Mutations in an antibody Fv against a Paenibacillus DUF5348 protein

Target, a DUF5348 domain-containing protein from Paenibacillus: MKSQIQVELEKLLPQIKRVTNMIKDAEEDWPAHFDRTNPDDLYLRIMFYQIQGKLDDVRRAIRSMVAPVLKEGVLFKRQNGRYELQDGTYFTSGESIEYLLEEPGEDSRWVSSRIEHNGEDYYLFGRMELPLQGLRVRIKDIPLWD

Starting Fv: VH: QVQLQESGPGLVKPSETLSLTCTVSGFSVSDGDSHWVRQAPGKGLEWLGVINDTGDTEYNTPFTSRLTISVDTSKNQFSLKLSSVTAADTAVYYCARNYYSVLAHWGQGTLVTVSS VL: EIVLTQSPDFQSVTPKEKVTITCRASQSVGDQLHWYQQKPDQSPKLLIKHATTLASGIPSRFSGSGSGTDFTLTINSLEAEDAATYYCQQSLSTLWTFGQGTKLEIK

Predicted complex (target, then binder):
């Protein structure tokens, strides 16, 4: 069942990309496609933009979920202020990362996130309080441009 | 879609400053590291340096006195300036971006000729 | 500075044959050794990342092996389109370096 669901989700990726590209193309030359004096046309323009955003989020989630694991390890902070895996792989702002969340009384689970920098230190997006030092993480082979 | 495109003068006189710009689209220049690599005609690839996501720079040893890499976040660009050029600086210049410690994305390259 | 030495500098090869290119680092780089392919008048293209992992879209006839100081790029059953110059690159040091390159030509 879970494998079948993954396959069906992957089949959506090309269709989502096609539709989001259509929306982006229409927005780029929007005066040719929308009448600014027609409130219904302006409504559609706004709704297409909002729907495009949601579709992009779905596409990223599917790609992150199905991508194979490249490496797994424990983060440590180097003298240059960057966090690395033991093999020398280091991370920069905006790069995707998954971490193993371990909470007392809860089942452990992998959580999808990304590395950001706040001007003083790197952190996990949405979880600035989690220390990166000693955190078990993995990276996936995700094509950045699809 | 992520793209990198080099731009700048194709001809520079000796002793002047070579100046190139890389325009990035599809992601923010503030997210990740921005590199410059060059290749003299018929020769191998030479890493010049990098500007980090935090704005810090690292330059290859032969270039520490002549090279400046900078970023313009408002234009989503990063730039290279190489002062006091000679004919030895004639090369194709590439901008590139790293992804998990590798140069996954390269510009098309631009030839810069240093000649009188 | 970590010096990367490739071997051979040049090789003329017959299609369908196995080709092996080596890269030796002057000190250990762990698995932070990457391979690039550059065809004439083109930008370099990532082939192998982290010593052994094929980059997206690269044919399975390419493979990488090694760790530490000795690394190998292998092309099983060479094709005409594989005529190119191949570079290794290390990212362990903050001063990144490339090997001098290996040019492959088809007989």
């Amino acid at each position: 069942m879970k494998s079948q669901i993954q396959v069906e989700l992957e089949k959506l990726l090309p269709q989502i990309k096609r539709v989001t590209n259509m929306i982006k193309d229409a927005e780029e030359d929007w005066p040719a496609h929308f009448d600014r004096t027609n409130p219904d046309d302006l409504y559609l323009r706004i709704m297409f933009y909002q729907i495009q955003g949601k579709l992009d989020d779905v596409r990223r989630a599917i790609r992150s979920m199905v991508a194979p694991v490249l490496k797994e390890g424990v983060l440590f902070k180097r003298q240059n202020g960057r966090y690395e895996l033991q093999d020398g792989t280091y991370f920069t702002s905006g790069e995707s990362i998954e971490y193993l969340l371990e909470e007392p009384g809860e089942d452990s689970r992998w959580v999808s996130s990304r590395i950001e920098h706040n001007g003083e230190d790197y952190y996990l997006f949405g979880r600035m309080e989690l220390p990166l030092q000693g955190l078990r993480v993995r990276i996936k082979d995700i094509p950045l441009w699809d | 879609q992520v793209q990198l495109q080099e731009s700048g003068p194709g001809l520079v006189k000796p002793s002047e400053t070579l100046s190139l710009t890389c325009t990035v689209s599809g992601f923010s220049v503030s997210d990740g590291d921005s590199h410059w690599v060059r290749q003299a005609p018929g020769k191998g690839l030479e890493w010049l340096g990098v500007i980090n996501d935090t704005g810090d720079t690292e330059y290859n040893t032969p270039f520490t006195s002549r090279l400046t890499i900078s970023v313009d976040t408002s234009k989503n660009q990063f730039s290279l300036k190489l002062s006091s050029v000679t004919a030895a600086d004639t090369a194709v210049y590439y901008c590139a971006r790293n992804y998990y410690s590798v140069l996954a994305h390269w510009g098309q390259g631009t030839l810069v000729t240093v000649s009188s | 500075e970590i010096v990367l030495t490739q071997s051979p500098d040049f090789q003329s090869v017959t299609p369908k044959e196995k080709v092996t290119i080596t890269c030796r680092a002057s000190q250990s780089v762990g698995d932070q050794l990457h391979w690039y392919q550059q065809k004439p008048d083109q930008s370099p293209k990532l082939l192998i990342k982290h010593a052994t992992t094929l980059a997206s879209g690269i044919p399975s006839r390419f493979s990488g092996s090694g760790s530490g100081t000795d690394f190998t790029l292998t092309i099983n059953s060479l094709e005409a389109e594989d005529a190119a110059t191949y570079y290794c690159q290390q990212s362990l040091s903050t001063l990144w370096t490339f090997g001098q390159g290996t040019k492959l030509e088809i007989k």

All structures and changes in binding described here are computed predictions rather than experimental observations.

Step 1. The mutations are D to E at position L:31 and Q to W at position L:32 (H: and L: mark the binder's heavy and light chains, each numbered sequentially; target residues have no prefix). The starting Fv cannot be placed reliably on the target, so its contacts are unknown. Predicted binding is reduced. The variant's placement is also uncertain, leaving the loss unexplained.

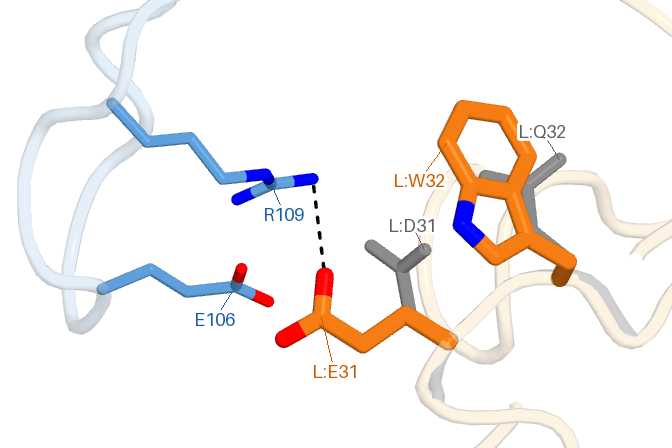
The L:31 D to E and L:32 Q to W mutations, with the old binder overlaid on the new pose, old side chains in gray, new ones in orange and target E106 and R109 in blue. Dashes in these pictures mark polar contacts in a single prediction; the text goes by what most predictions agree on, which may be fewer bonds.

Step 2. Y to K at position H:100 is paired with L to I at position L:92, neither site having known contacts. The variant scores below the start. It has no dependable pose, and the effects of the two mutations cannot be separated.

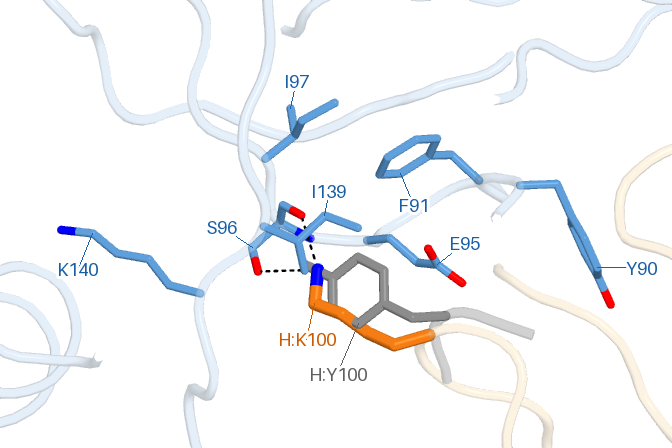
Y to K at position H:100, with target Y90, E95, S96 and I139.

Step 3. Two neighbors with undefined contacts change together, D to P at position H:31 and G to E at position H:32. The result is a poorer predicted binder. Both mutations restrict backbone freedom, which may matter, but no trustworthy pose supports this explanation.

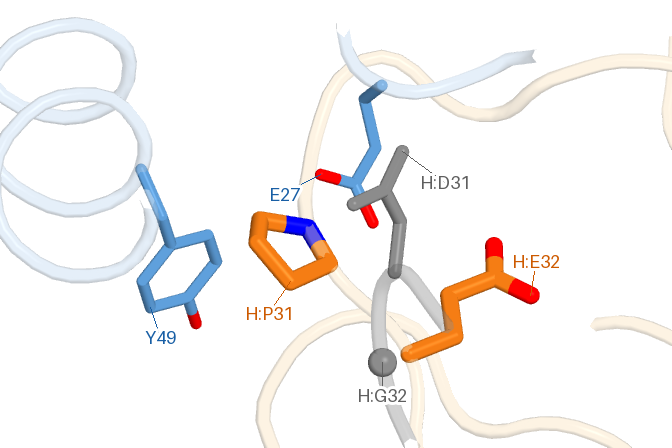
The H:31 D to P and H:32 G to E mutations, with target E27 and Y49 and the old binder overlaid on the new pose.

Step 4. S to T at position H:101 adds a methyl group to a residue whose partners are unknown. This is predicted to weaken binding. Branching next to the backbone may be unwelcome, although the pose is too uncertain to tell.

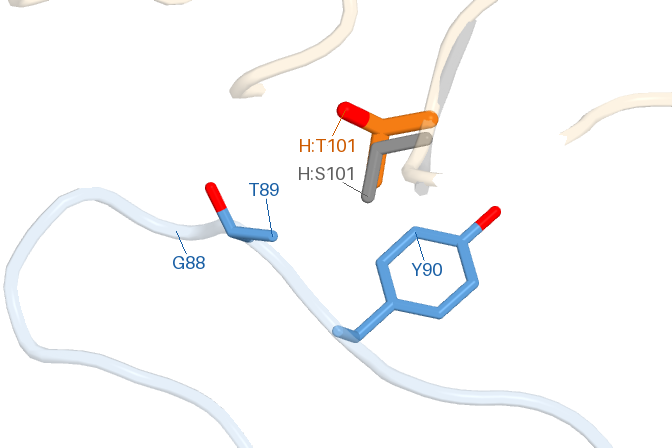
S to T at position H:101, beside target G88, T89 and Y90.

Step 5. D to Q at position H:53 replaces a short acid, its contacts unassigned, with a longer neutral amide. Predicted binding is reduced. The placement remains unresolved, so either charge or length could be responsible.

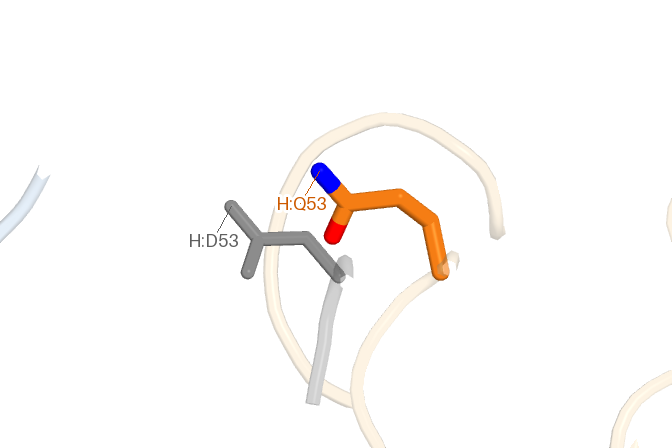
D to Q at position H:53, with the old binder overlaid on the new pose and no target residue near enough to draw.

Step 6. Y to F at position H:100 removes a hydroxyl with no established partner. The variant scores below the start, which remains the working design. No reliable contacts account for the difference.

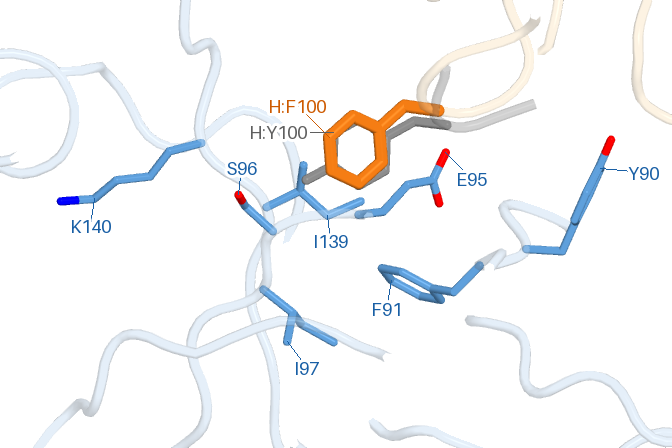
Y to F at position H:100, among target Y90, E95, S96 and I139.

Step 7. G to N at position L:30 adds a side chain in CDR-L1, where the glycine's contacts are unknown. Predicted binding is improved, and this becomes the working design. The complex now has a credible pose, in which L:N30 rests against target D87 and hydrogen-bonds to its backbone. The amide probably supplies an anchor that glycine cannot.

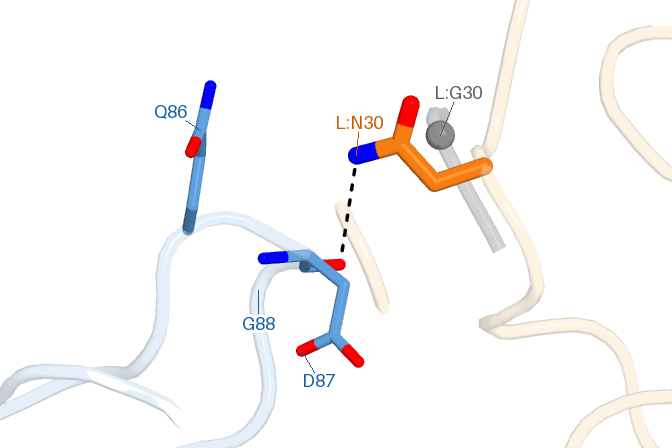
G to N at position L:30, with target Q86, D87 and G88.

Step 8. D to V at position H:53 accompanies W to I at position L:96. The aspartate forms a salt bridge with target R82, touches T92 and hydrogen-bonds to S93 and Y122, while the tryptophan lies against Y90. The variant is a far poorer predicted binder and is set aside. It can no longer be placed reliably. Valine cannot make those polar bonds and isoleucine lacks the broad ring, so either could contribute.

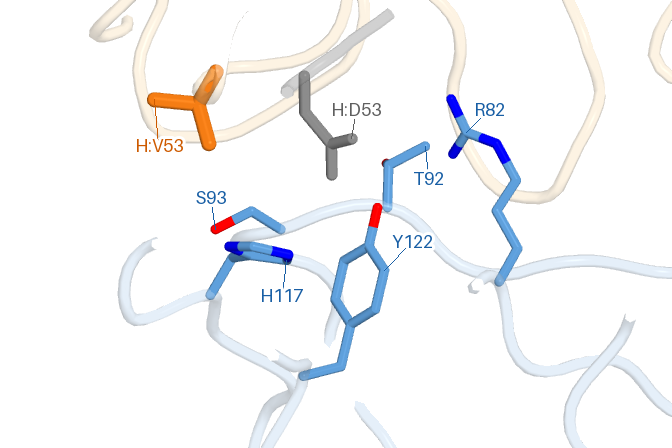
D to V at position H:53, with target R82, T92, S93 and Y122.

Step 9. The mutations are D to E at position H:33 and Y to D at position H:99. H:D33 pairs with target R82 and hydrogen-bonds to Y90, while H:Y99 contacts E95, L144 and W145. Predicted binding is greatly reduced, and the working design stands. The pose becomes uncertain. Plausibly the longer acid fits badly, or the new aspartate sacrifices hydrophobic contact and repels E95.

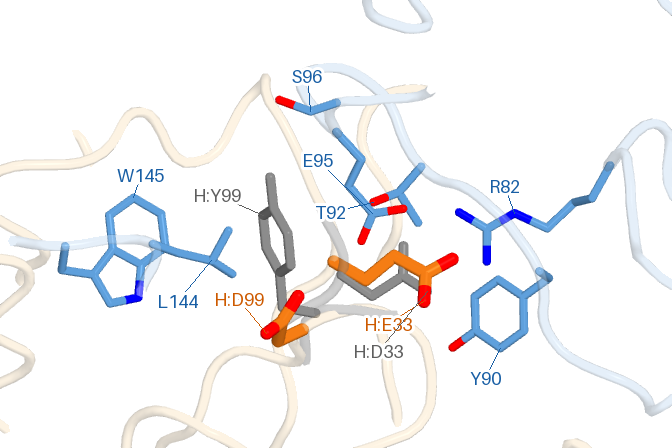
The H:33 D to E and H:99 Y to D mutations, overlaid on the earlier pose with target R82, Y90, E95, L144 and W145.

Step 10. D to P at position H:31 is now made alone. The aspartate touches target S93 and G94 and sits near the like-charged E116. Predicted binding is essentially unchanged, and the mutation is not kept. Proline retains the S93 contact and removes the charge. Elsewhere, hydrogen bonds to T92 appear while some contacts with R82, Y90 and W145 disappear, perhaps cancelling out. This suggests that the glycine mutation drives the loss in step 3, although the backgrounds differ.

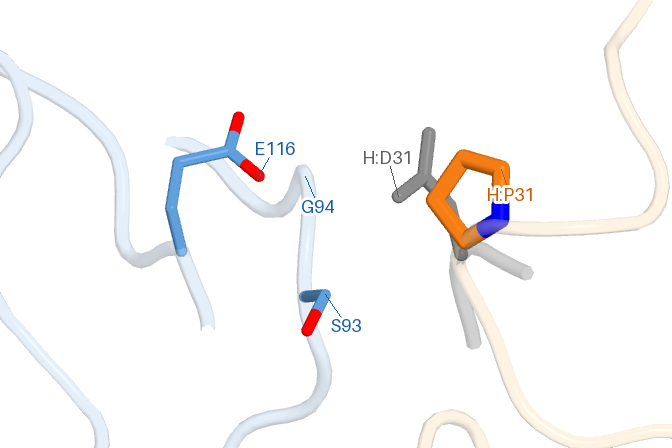
D to P at position H:31, near target S93, G94 and E116.

Step 11. D to T at position L:31 neutralizes a residue that forms a salt bridge with target K71 but lies near the acidic D87. The variant scores about level with the working design and is not adopted. Threonine hydrogen-bonds to D87 and L:H50 to K71, while L:N30 loses its bond to the D87 backbone. The new bonds and reduced repulsion appear to offset the losses.

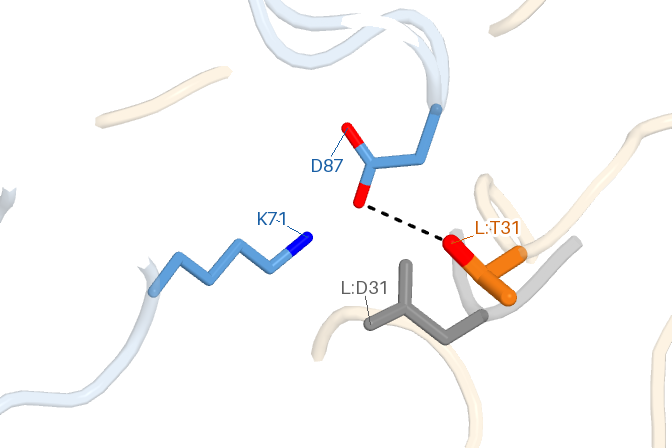
D to T at position L:31, with target K71 and D87.

Step 12. S to N at position H:101 alters a serine that touches target Y90 and hydrogen-bonds to its backbone. The mutation is predicted to strengthen binding and is carried forward. Asparagine keeps both interactions and also reaches T89. L:H50 gains a hydrogen bond to K71, though other residues give up contacts with D87, Y90 and F91. Extra reach, without the branching near the backbone seen in step 4, may explain the gain.

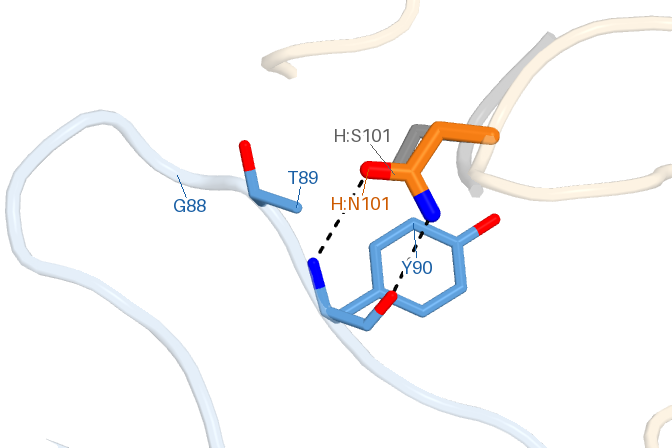
S to N at position H:101, beside target G88, T89 and Y90.

Step 13. T to S at position L:53 trims a side chain that leans on target L70. Predicted binding is about the same, so threonine stays. Serine only grazes L70, suggesting that this contact contributes little.

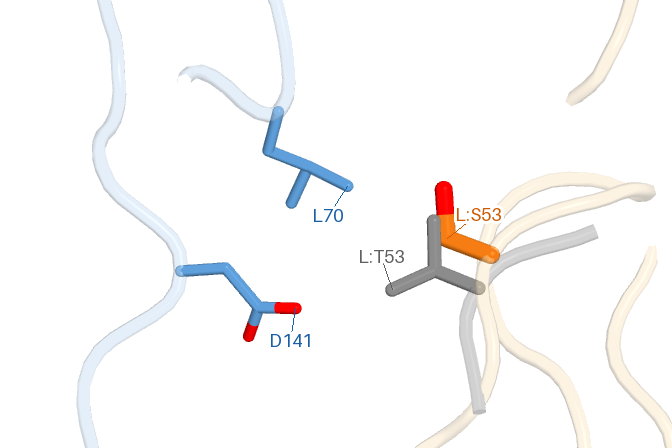
T to S at position L:53, with target L70 and D141.

Step 14. N to Y at position H:52 is combined with Q to L at position L:32. The asparagine contacts target R82, and the glutamine hydrogen-bonds to T89. Together the mutations are predicted to boost binding, and both are kept. H:Y52 lies against R82, L:L32 covers G88 and T89, H:D33 gains hydrogen bonds to Y90 and T92, and H:D53 gains one to T92. An aromatic ring suits arginine's flat end, and leucine may fit the target loop better than the bulky tryptophan of step 1, but neither mutation is tested alone.

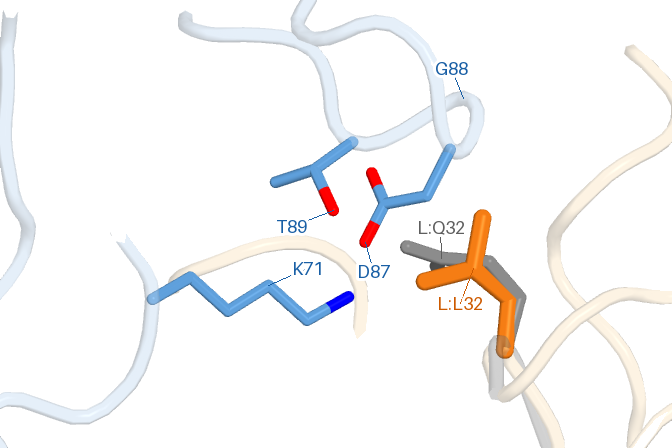
Q to L at position L:32, with target K71, D87, G88 and T89.

The best design carries L:N30, L:L32, H:Y52 and H:N101. It is a far better predicted binder than the start, with an interface modelled at moderate confidence.

Final Fv: VH: QVQLQESGPGLVKPSETLSLTCTVSGFSVSDGDSHWVRQAPGKGLEWLGVIYDTGDTEYNTPFTSRLTISVDTSKNQFSLKLSSVTAADTAVYYCARNYYNVLAHWGQGTLVTVSS VL: EIVLTQSPDFQSVTPKEKVTITCRASQSVNDLLHWYQQKPDQSPKLLIKHATTLASGIPSRFSGSGSGTDFTLTINSLEAEDAATYYCQQSLSTLWTFGQGTKLEIK

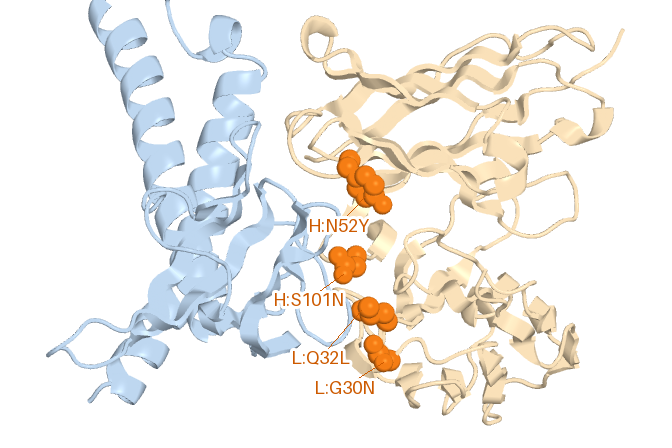
The final complex, with the target in pale blue, the binder in pale orange and side chains that differ from the start as orange spheres.

The predictions favor a binder that follows target residues D87 to S93 with compact polar side chains. Asparagines at L:30 and H:101 bond to the target backbone, while aspartates at H:33 and H:53 between them bond to Y90, T92, S93 and Y122. Larger residues pack around this network: H:Y99 against L144, H:Y100 against E95 and I139, L:W96 against Y90 and, favored as a pair, H:Y52 against R82 and L:L32 against G88 and T89.

Proline at H:31, threonine at L:31 and serine at L:53 make little predicted difference. The predictions disfavor glutamine at H:53, phenylalanine at H:100 and threonine at H:101, and less directly suggest keeping glycine at H:32. The largest predicted losses come from changing a central aspartate and an aromatic contact together.